# Nanobody variants against a Lacticaseibacillus bacteriocin immunity protein

Target, a bacteriocin immunity protein from Lacticaseibacillus: MKRKESVLSQLPALIADPTTTGPELEILKHAEERRQKGNNEEGIAYEIRTGLQPLAIGQKLSPKVVDFLTQVASQYLGMGNRGNIIF

Starting nanobody, numbered sequentially along the chain: EVQLVESGGGLVQPGGSLTLSCAASGSISGIDSMAWYRQAPGKKRELVAGIHDGGMFIYMDSVKGRFTISRDNAKNSVYLQMNSLRAEDTAVYYCTARTRIPGTDGSKAYWGQGTLVTVSS

Folding the sequences together gives this model.
């Protein structure tokens, strides 16, 4: 059986990465806690976007988290327009 | 200001087990997480497992169910129990500790020198 990894499987690596800032880490750890409990991934994706959006607006997201948020929005949140993810 | 000393690496047959240890010393009160990374020849260093404030454990998917990270706060140590080892687990394993930089949103990582694990028949 071939199964592609969920985008959310990147959460452990982002949480461990020292370039992840304190405000980002708070949001990512809560999301990973929910993922470990088996919560619905679409709901977790909305939590991630909602939590990170103020940081995105302020241009305070780290590069790896920007890339991650882009992937989350594309896979889970119905944002199929190229480059239209509004932070 | 944080020193990390890994131990427990060695040669083991496929299906075997090893326990890695990492002892932290120095300015340890600021550590908010510890983790194991590994690097196989020709590959990028990758997270294996970590433990964070509040007791949250994280694992890469390929080691879930086989590896267990644990912590002994009295000894300022973390351990990685590795079971059902495979040839693909062959790598240098590194312990890392993360501290928050006071007054900023940033953090600093400290690394040990690594311990070699070889899985070969």
């Amino acid at each position: 059986m071939k199964r592609k990894e969920s985008v959310l499987s990147q959460l452990p690596a982002l949480i461990a990465d020292p370039t992840t800032t304190g405000p980002e880490l708070e949001i990512l750890k809560h999301a990973e806690e929910r993922r470990q409990k088996g919560n619905n991934e679409e709901g977790i994706a909305y939590e991630i976007r909602t939590g990170l959006q103020p940081l995105a607006i302020g241009q305070k997201l780290s590069p790896k988290v920007v890339d991650f948020l882009t992937q989350v929005a594309s896979q889970y949140l119905g944002m199929g327009n190229r480059g239209n993810i509004i932070f | 200001e944080v020193q990390l000393v890994e131990s427990g690496g060695g040669l083991v047959q496929p299906g075997g087990s090893l326990t890695l240890s990492c002892a932290a010393s120095g300015s340890i009160s600021g550590i908010d997480s510890m983790a194991w990374y590994r690097q196989a020849p020709g590959k990028k260093r990758e997270l294996v497992a970590g433990i964070h404030d509040g007791g949250m454990f994280i694992y890469m998917d390929s080691v879930k169910g086989r590896f267990t990270i644990s912590r002994d706060n009295a000894k300022n140590s973390v351990y990685l129990q590795m079971n059902s080892l495979r040839a693909e687990d062959t790598a240098v394993y590194y312990c890392t500790a993360r501290t928050r930089i006071p007054g900023t949103d940033g953090s600093k990582a400290y690394w040990g020198q690594g311990t070699l694990v070889t899985v070969s028949s």

Every structure and every verdict on binding here comes from computation, not measurement.

## The CDR loops and the target's Ile15 to Glu33 stretch

Trial 1 swaps Arg98 to Ile in the binder's CDR3, and the calculation disfavors it. Arg98 hydrogen-bonds to the backbone of target Ile15 and Asp17, whereas the variant cannot be placed reliably on the target. An isoleucine side chain has no hydrogen-bond donors, so the swap probably removes an anchor. The starting design remains the reference, the best design so far, on which each new trial is built and judged.

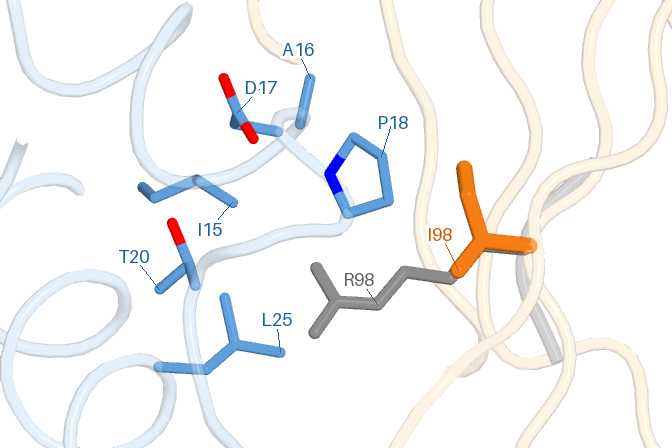
Binder Arg98 to Ile, laid onto the earlier pose near target Ile15, Ala16 and Asp17, with the old side chain gray, the new one orange and target residues blue. Here and below, any dashes link polar atoms that lie close in one sampled model; only those that persist from model to model count as bonds in the text.

Trial 2, Ser33 to Leu in CDR1, is predicted to be helpful. The serine has no consistent partner, while the leucine rests against target Ala16, plausibly covering a small nonpolar spot that serine cannot reach. Nearby, binder His52 gains a hydrogen bond to target Lys29 and loses its contact with target Ile15. Leu33 enters the reference.

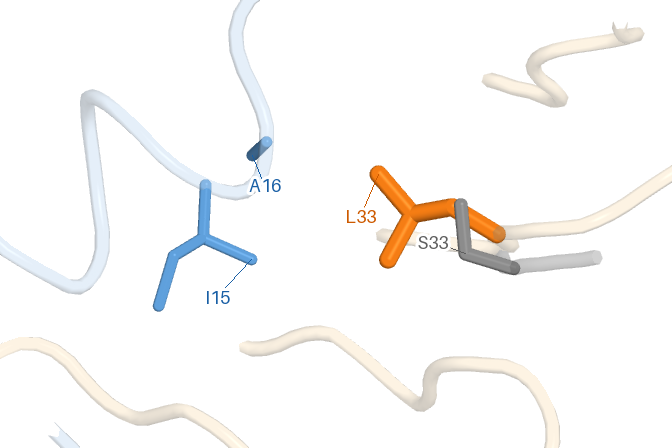
Binder Ser33 to Leu, with target Ile15 and Ala16.

Trial 3 changes Met56 to Val in CDR2 and gives a poorer predicted binder. Methionine lies along target Lys29, Glu32 and Glu33, helix residues whose charged tips sit on stems of nonpolar carbon. With valine, the model settles on no dependable arrangement of the complex. A short, branched side chain may be unable to span those stems, and Met56 stays.

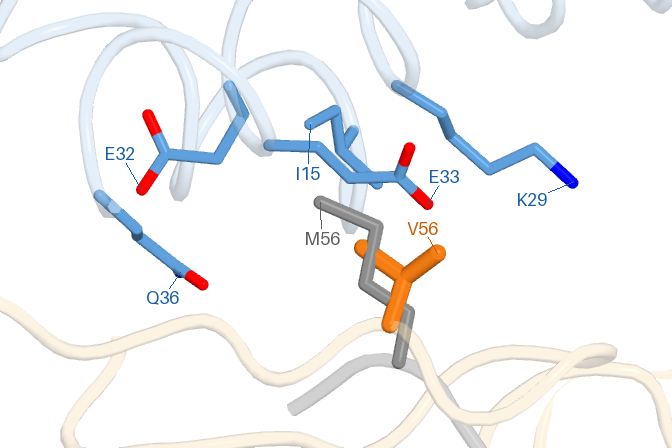
Binder Met56 to Val, with target Lys29, Glu32 and Glu33.

In trial 4, Gly54 to Asp in CDR2 is favored by the calculation. Glycine makes no lasting contact, but aspartate forms a salt bridge with target Lys29, while binder His52 gives up its hydrogen bond to that lysine. A negative carboxylate appears to suit the positive lysine better than the histidine bond does. Asp54 is carried forward.

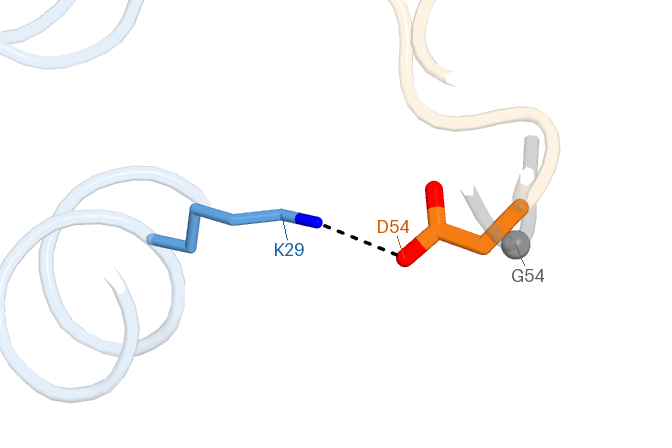
Binder Gly54 to Asp, with target Lys29.

Trial 5 takes Ser107 to Phe in CDR3, and the result is a better predicted binder. Serine hydrogen-bonds to the backbone of target Pro18. The phenyl ring instead settles against target Pro18, Thr20, Thr21, Gly22 and Leu25, where a loop runs into a helix. Binder Arg98 also gains contact with target Pro18 and a hydrogen bond to the backbone of target Ala16. Covering this broad patch likely outweighs the lost serine bond, and Phe107 joins the reference.

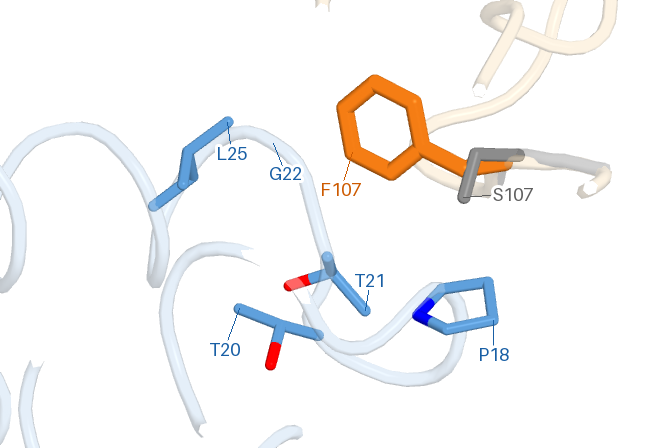
Binder Ser107 to Phe, with target Pro18, Thr20, Thr21, Gly22 and Leu25.

## CDR2 and the middle of CDR3

Trial 6 pairs Ile58 to Val in CDR2 with Arg100 to Leu in CDR3, and together they are predicted to be harmful. Valine keeps isoleucine's contacts with target Pro12 and Ile15. Leucine lacks the arginine's glancing contact with target Gly22, and binder Arg98 comes away from target Pro18. This trial alone cannot assign the cost to either swap, and neither is kept.

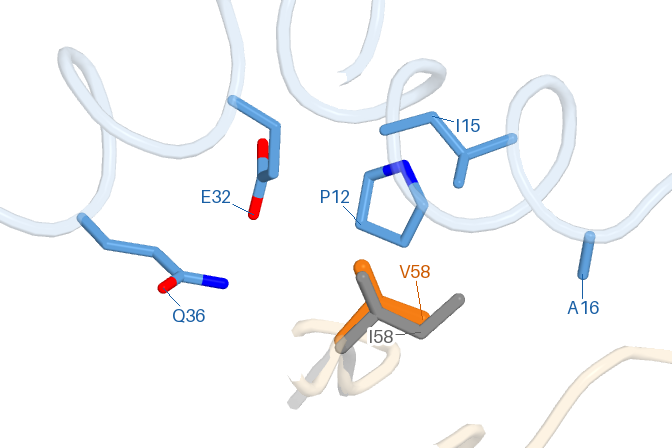
Binder Ile58 to Val, with target Pro12, Ile15 and Ala16.

Trial 7 swaps Phe57 to Lys in CDR2, which the calculation favors. Both residues hydrogen-bond to target Gln36 through their own backbone, and binder Arg98 loses its contacts with target Ala16 and Pro18. The contacts therefore do not explain the gain. Lys57 becomes part of the reference.

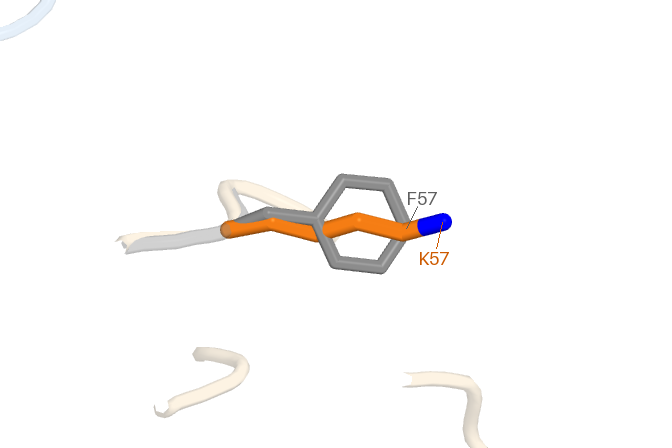
Binder Phe57 to Lys, with no target residue close enough to be drawn.

Trial 8 combines His52 to Leu in CDR2 with Pro102 to Arg in CDR3, yielding a better predicted binder. Histidine leans on target Lys29 alone, whereas leucine also reaches target Ile15. Binder position 102 has no regular partner before or after. The added nonpolar contact is a plausible explanation, but the swaps are not tested apart, so the credit belongs to the pair. Both are carried forward.

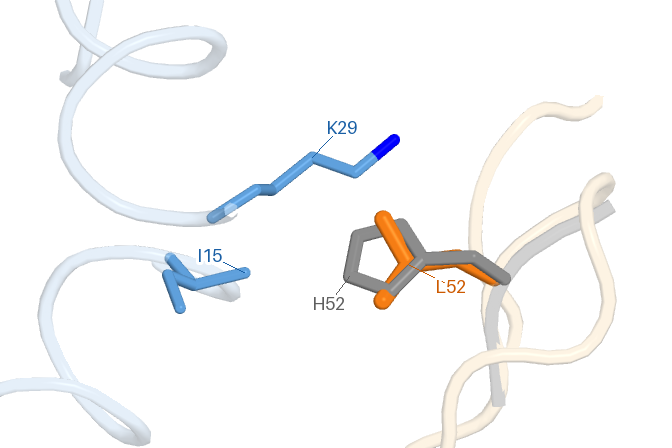
Binder His52 to Leu, with target Ile15 and Lys29.

In trial 9, Tyr59 to Phe in CDR2 is predicted to be harmless, with no clear gain. Either ring only grazes target Pro12, which suggests that the tyrosine hydroxyl adds little to the interface. The reference keeps Tyr59.

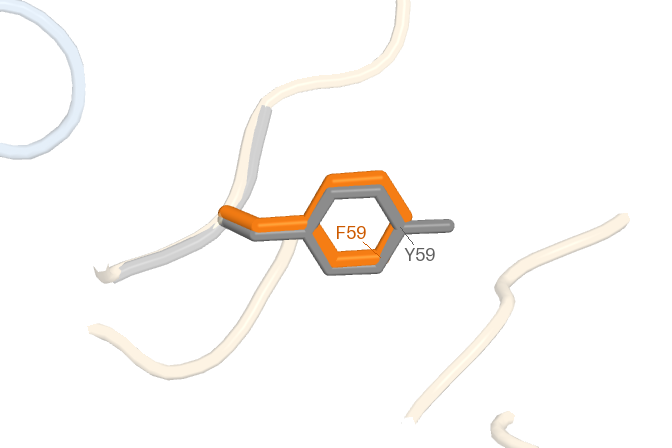
Binder Tyr59 to Phe, with no target residue near enough to appear.

Trial 10 changes Arg100 to Lys in CDR3, and the calculation is indifferent. The faint contact with target Gly22 disappears while the positive charge remains, so that contact seems dispensable. Arg100 stays in the reference.

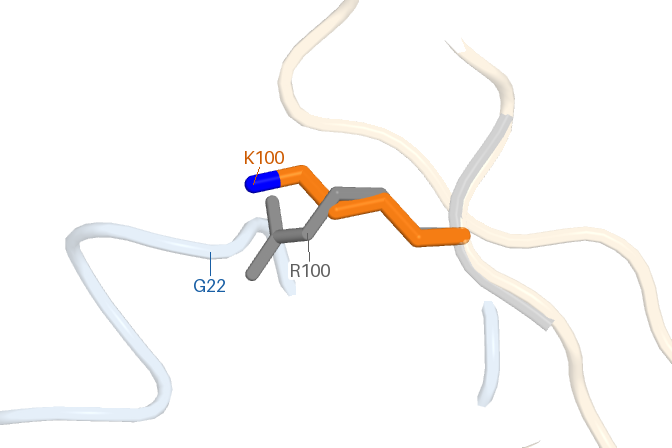
Binder Arg100 to Lys, with target Gly22.

## The target's helices and the turn at Gly22

Trial 11, Asp105 to Asn in CDR3, gives a comparable predicted binder. Both residues rest on target Pro23 and form a backbone-to-backbone hydrogen bond with target Gly22. Neither interaction requires a negative charge, which may be why the neutral amide serves as well. The reference is unchanged.

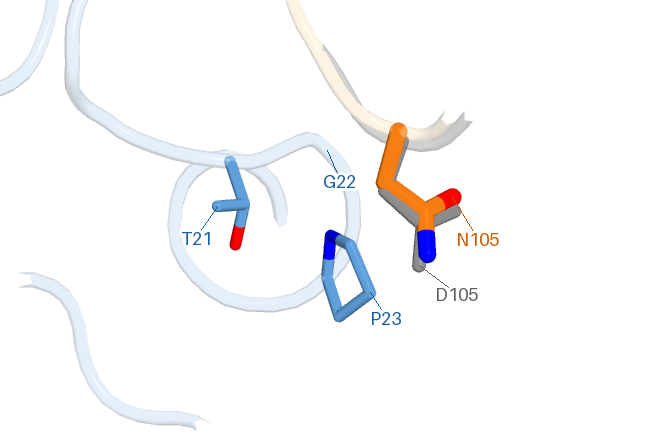
Binder Asp105 to Asn, with target Thr21, Gly22 and Pro23.

Trial 12 takes Met56 to Tyr in CDR2 and is disfavored by the calculation. Tyrosine still meets target Lys29 and Glu33 but misses Glu32. Target Gln36 also loses its hydrogen bond with the backbone of binder Lys57 and bonds to framework Lys64 instead. Taken with the valine result, this suggests that a flexible, unbranched chain follows the helix surface better than a short branch or a rigid ring. Met56 is retained.

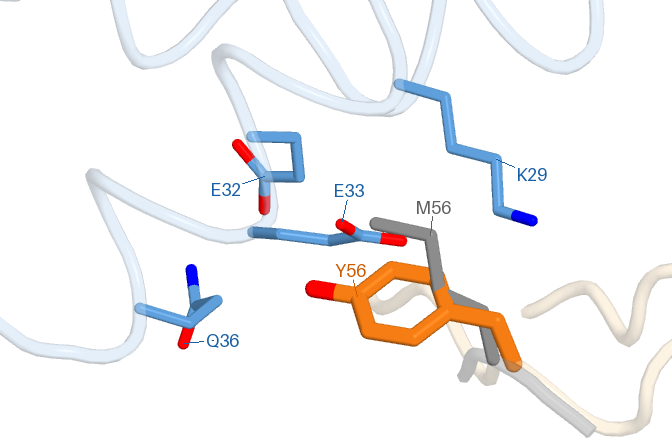
Binder Met56 to Tyr, with target Lys29, Glu32, Glu33 and Gln36.

Trial 13 makes the CDR2 swap Ile58 to Val by itself, and it is predicted to be harmless. The smaller side chain still sits against target Pro12 and Ile15, but brings no advantage, so Ile58 stays. This points to Arg100 to Leu, or the combination, as the liability in trial 6, although the reference has since changed. Because lysine is tolerated at binder position 100, charge or polarity may matter there more than direct contact.

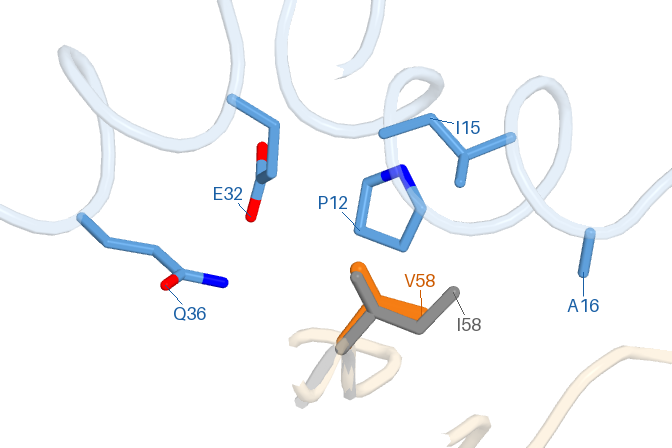
Binder Ile58 to Val, with target Pro12, Ile15, Ala16, Glu32 and Gln36.

In trial 14, Asp54 to Ser in CDR2 produces a far poorer predicted binder. The salt bridge with target Lys29 is gone, and the nanobody adopts a different pose, in which serine hydrogen-bonds to target Glu47. With glycine and serine both inferior to aspartate, the charge pair probably helps fix the binder's orientation. The new hydrogen bond evidently does not compensate, and Asp54 remains.

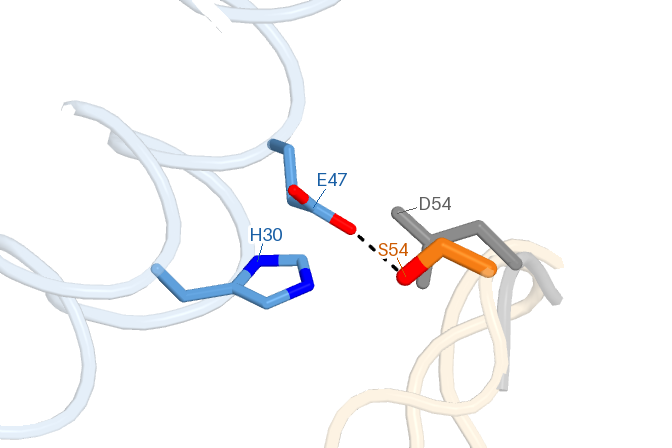
Binder Asp54 to Ser, with the old binder laid onto the new pose near target His30 and Glu47.

## The target's Pro18 loop and the edge of CDR2

Trial 15 swaps Phe107 to Thr in CDR3, a change predicted to be harmful. Like the original serine, threonine hydrogen-bonds to the backbone of target Pro18, but the ring's broad packing is lost. Binder Asp105 picks up contact with target Thr21 and loses its backbone bond to target Gly22. The ring may thus both cover the patch and hold the neighboring CDR3 backbone in place. Phe107 is kept.

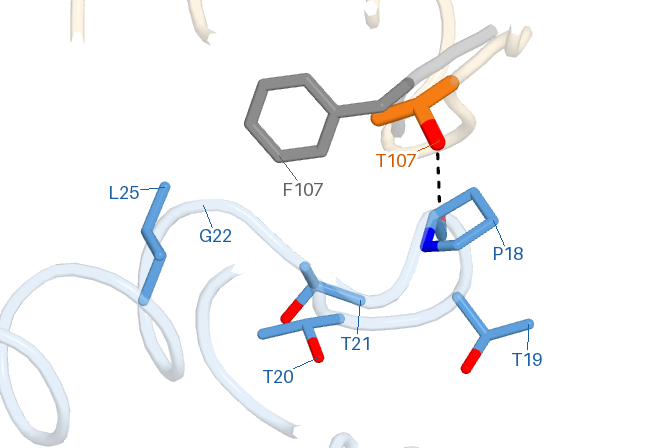
Binder Phe107 to Thr, with target Pro18 through Gly22 and Leu25.

Trial 16, Asp105 to Glu in CDR3, is neither favored nor disfavored. The longer acid preserves the backbone bond with target Gly22 and the contact with target Pro23, so the exact side-chain length appears unimportant. The reference retains Asp105.

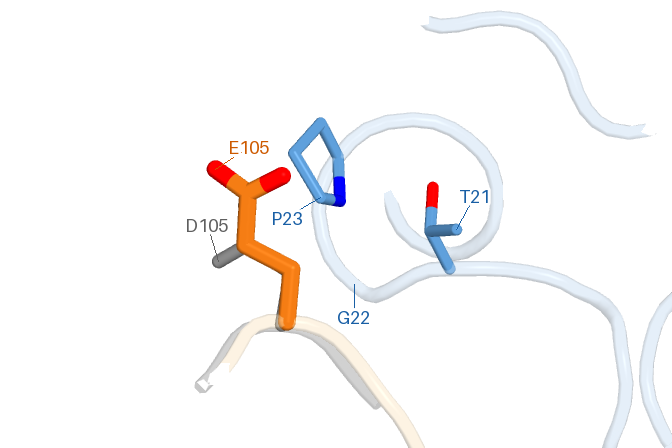
Binder Asp105 to Glu, with target Thr21, Gly22 and Pro23.

Trial 17 changes Phe107 to Glu in CDR3, and the calculation disfavors it. Of the ring's partners, glutamate keeps only target Pro18, and binder Asp105 loses hold of target Gly22 and Pro23. Binder Arg98 now meets target Pro18, and binder Arg100 bonds to the backbone of target Thr20, but these gains apparently fall short. A charged chain is likely a poor substitute for a flat nonpolar face, and Phe107 stays.

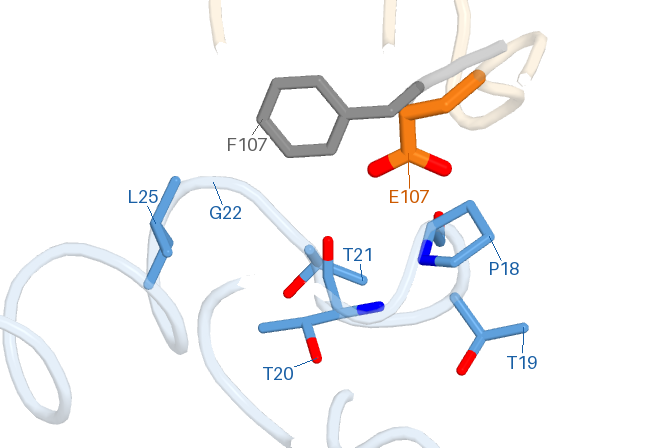
Binder Phe107 to Glu, with target Pro18 through Gly22 and Leu25.

Trial 18 takes Tyr59 to Trp in CDR2 and gives about as good a predicted binder as the reference. The larger ring brushes target Gln36 as well as Pro12, and binder Ile58 gains contact with target Ala16. The position seems too peripheral for extra bulk to pay off, and the swap is not kept.

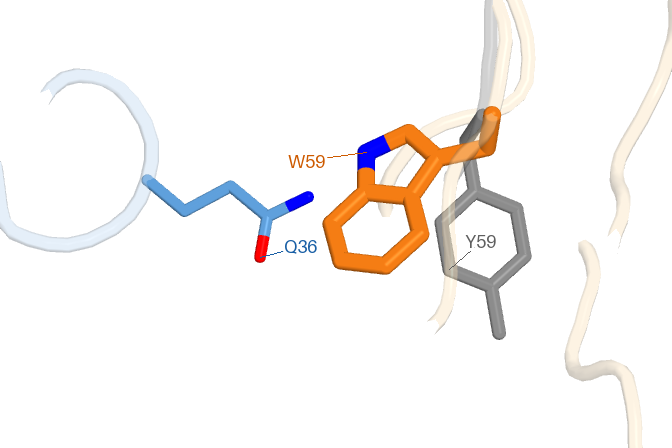
Binder Tyr59 to Trp, with target Gln36.

Trial 19 joins Tyr59 to Phe in CDR2 with Asp105 to His in CDR3, and the pair is predicted to be harmless, without benefit. Phenylalanine skims target Pro12 as tyrosine does. Histidine maintains the backbone bond with target Gly22 and the contact with target Pro23, again suggesting that binder position 105 works largely through its main chain. Neither swap is adopted.

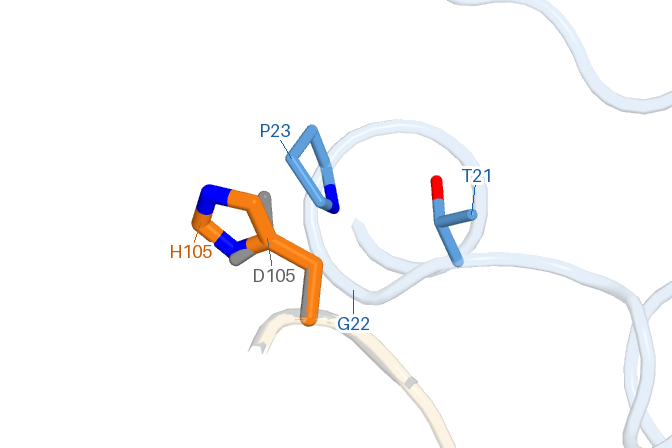
Binder Asp105 to His, with target Thr21, Gly22 and Pro23.

## The whole interface

The best design overall is the reference set in trial 8, a far better predicted binder than the start, with a confidently modelled interface. It carries Ser33 to Leu, His52 to Leu, Gly54 to Asp, Phe57 to Lys, Pro102 to Arg and Ser107 to Phe.

Final nanobody: EVQLVESGGGLVQPGGSLTLSCAASGSISGIDLMAWYRQAPGKKRELVAGILDDGMKIYMDSVKGRFTISRDNAKNSVYLQMNSLRAEDTAVYYCTARTRIRGTDGFKAYWGQGTLVTVSS

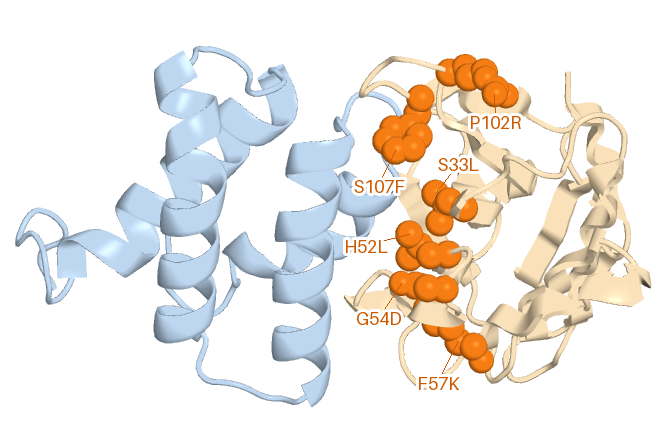
The whole final complex, with the target pale blue, the binder pale orange and the side chains that differ from the start as orange spheres.

Along the target helix bearing Lys29, the predictions favor an aspartate at binder position 54 to pair with that lysine, and a flexible methionine at 56 to lie across target Lys29, Glu32 and Glu33. On the target's Pro12 to Ala16 stretch, they favor aliphatic cover, supplied by binder Leu33, Leu47, Leu52 and Ile58. Of these, only Leu33 has a predicted benefit shown in isolation, and valine also serves at 58. Lysine is preferred to phenylalanine at binder position 57, for reasons the contacts leave open. The final model also has binder Asp61 in a salt bridge with target Arg35 and binder Ala109 against target Pro18, though no trial probes either.

Around the target's Pro18 loop, the predictions favor an arginine at binder position 98, bonded in the final model to the backbone of target Ile15 and Ala16, and a broad nonpolar ring at 107. Binder position 105 contributes a backbone bond and accepts acidic or neutral polar side chains, while 59 accepts each aromatic residue tried and 100 takes arginine or lysine. The calculations argue against isoleucine at binder position 98, valine or tyrosine at 56, small polar or acidic residues at 107 and, most strongly, giving up the aspartate at 54 for serine.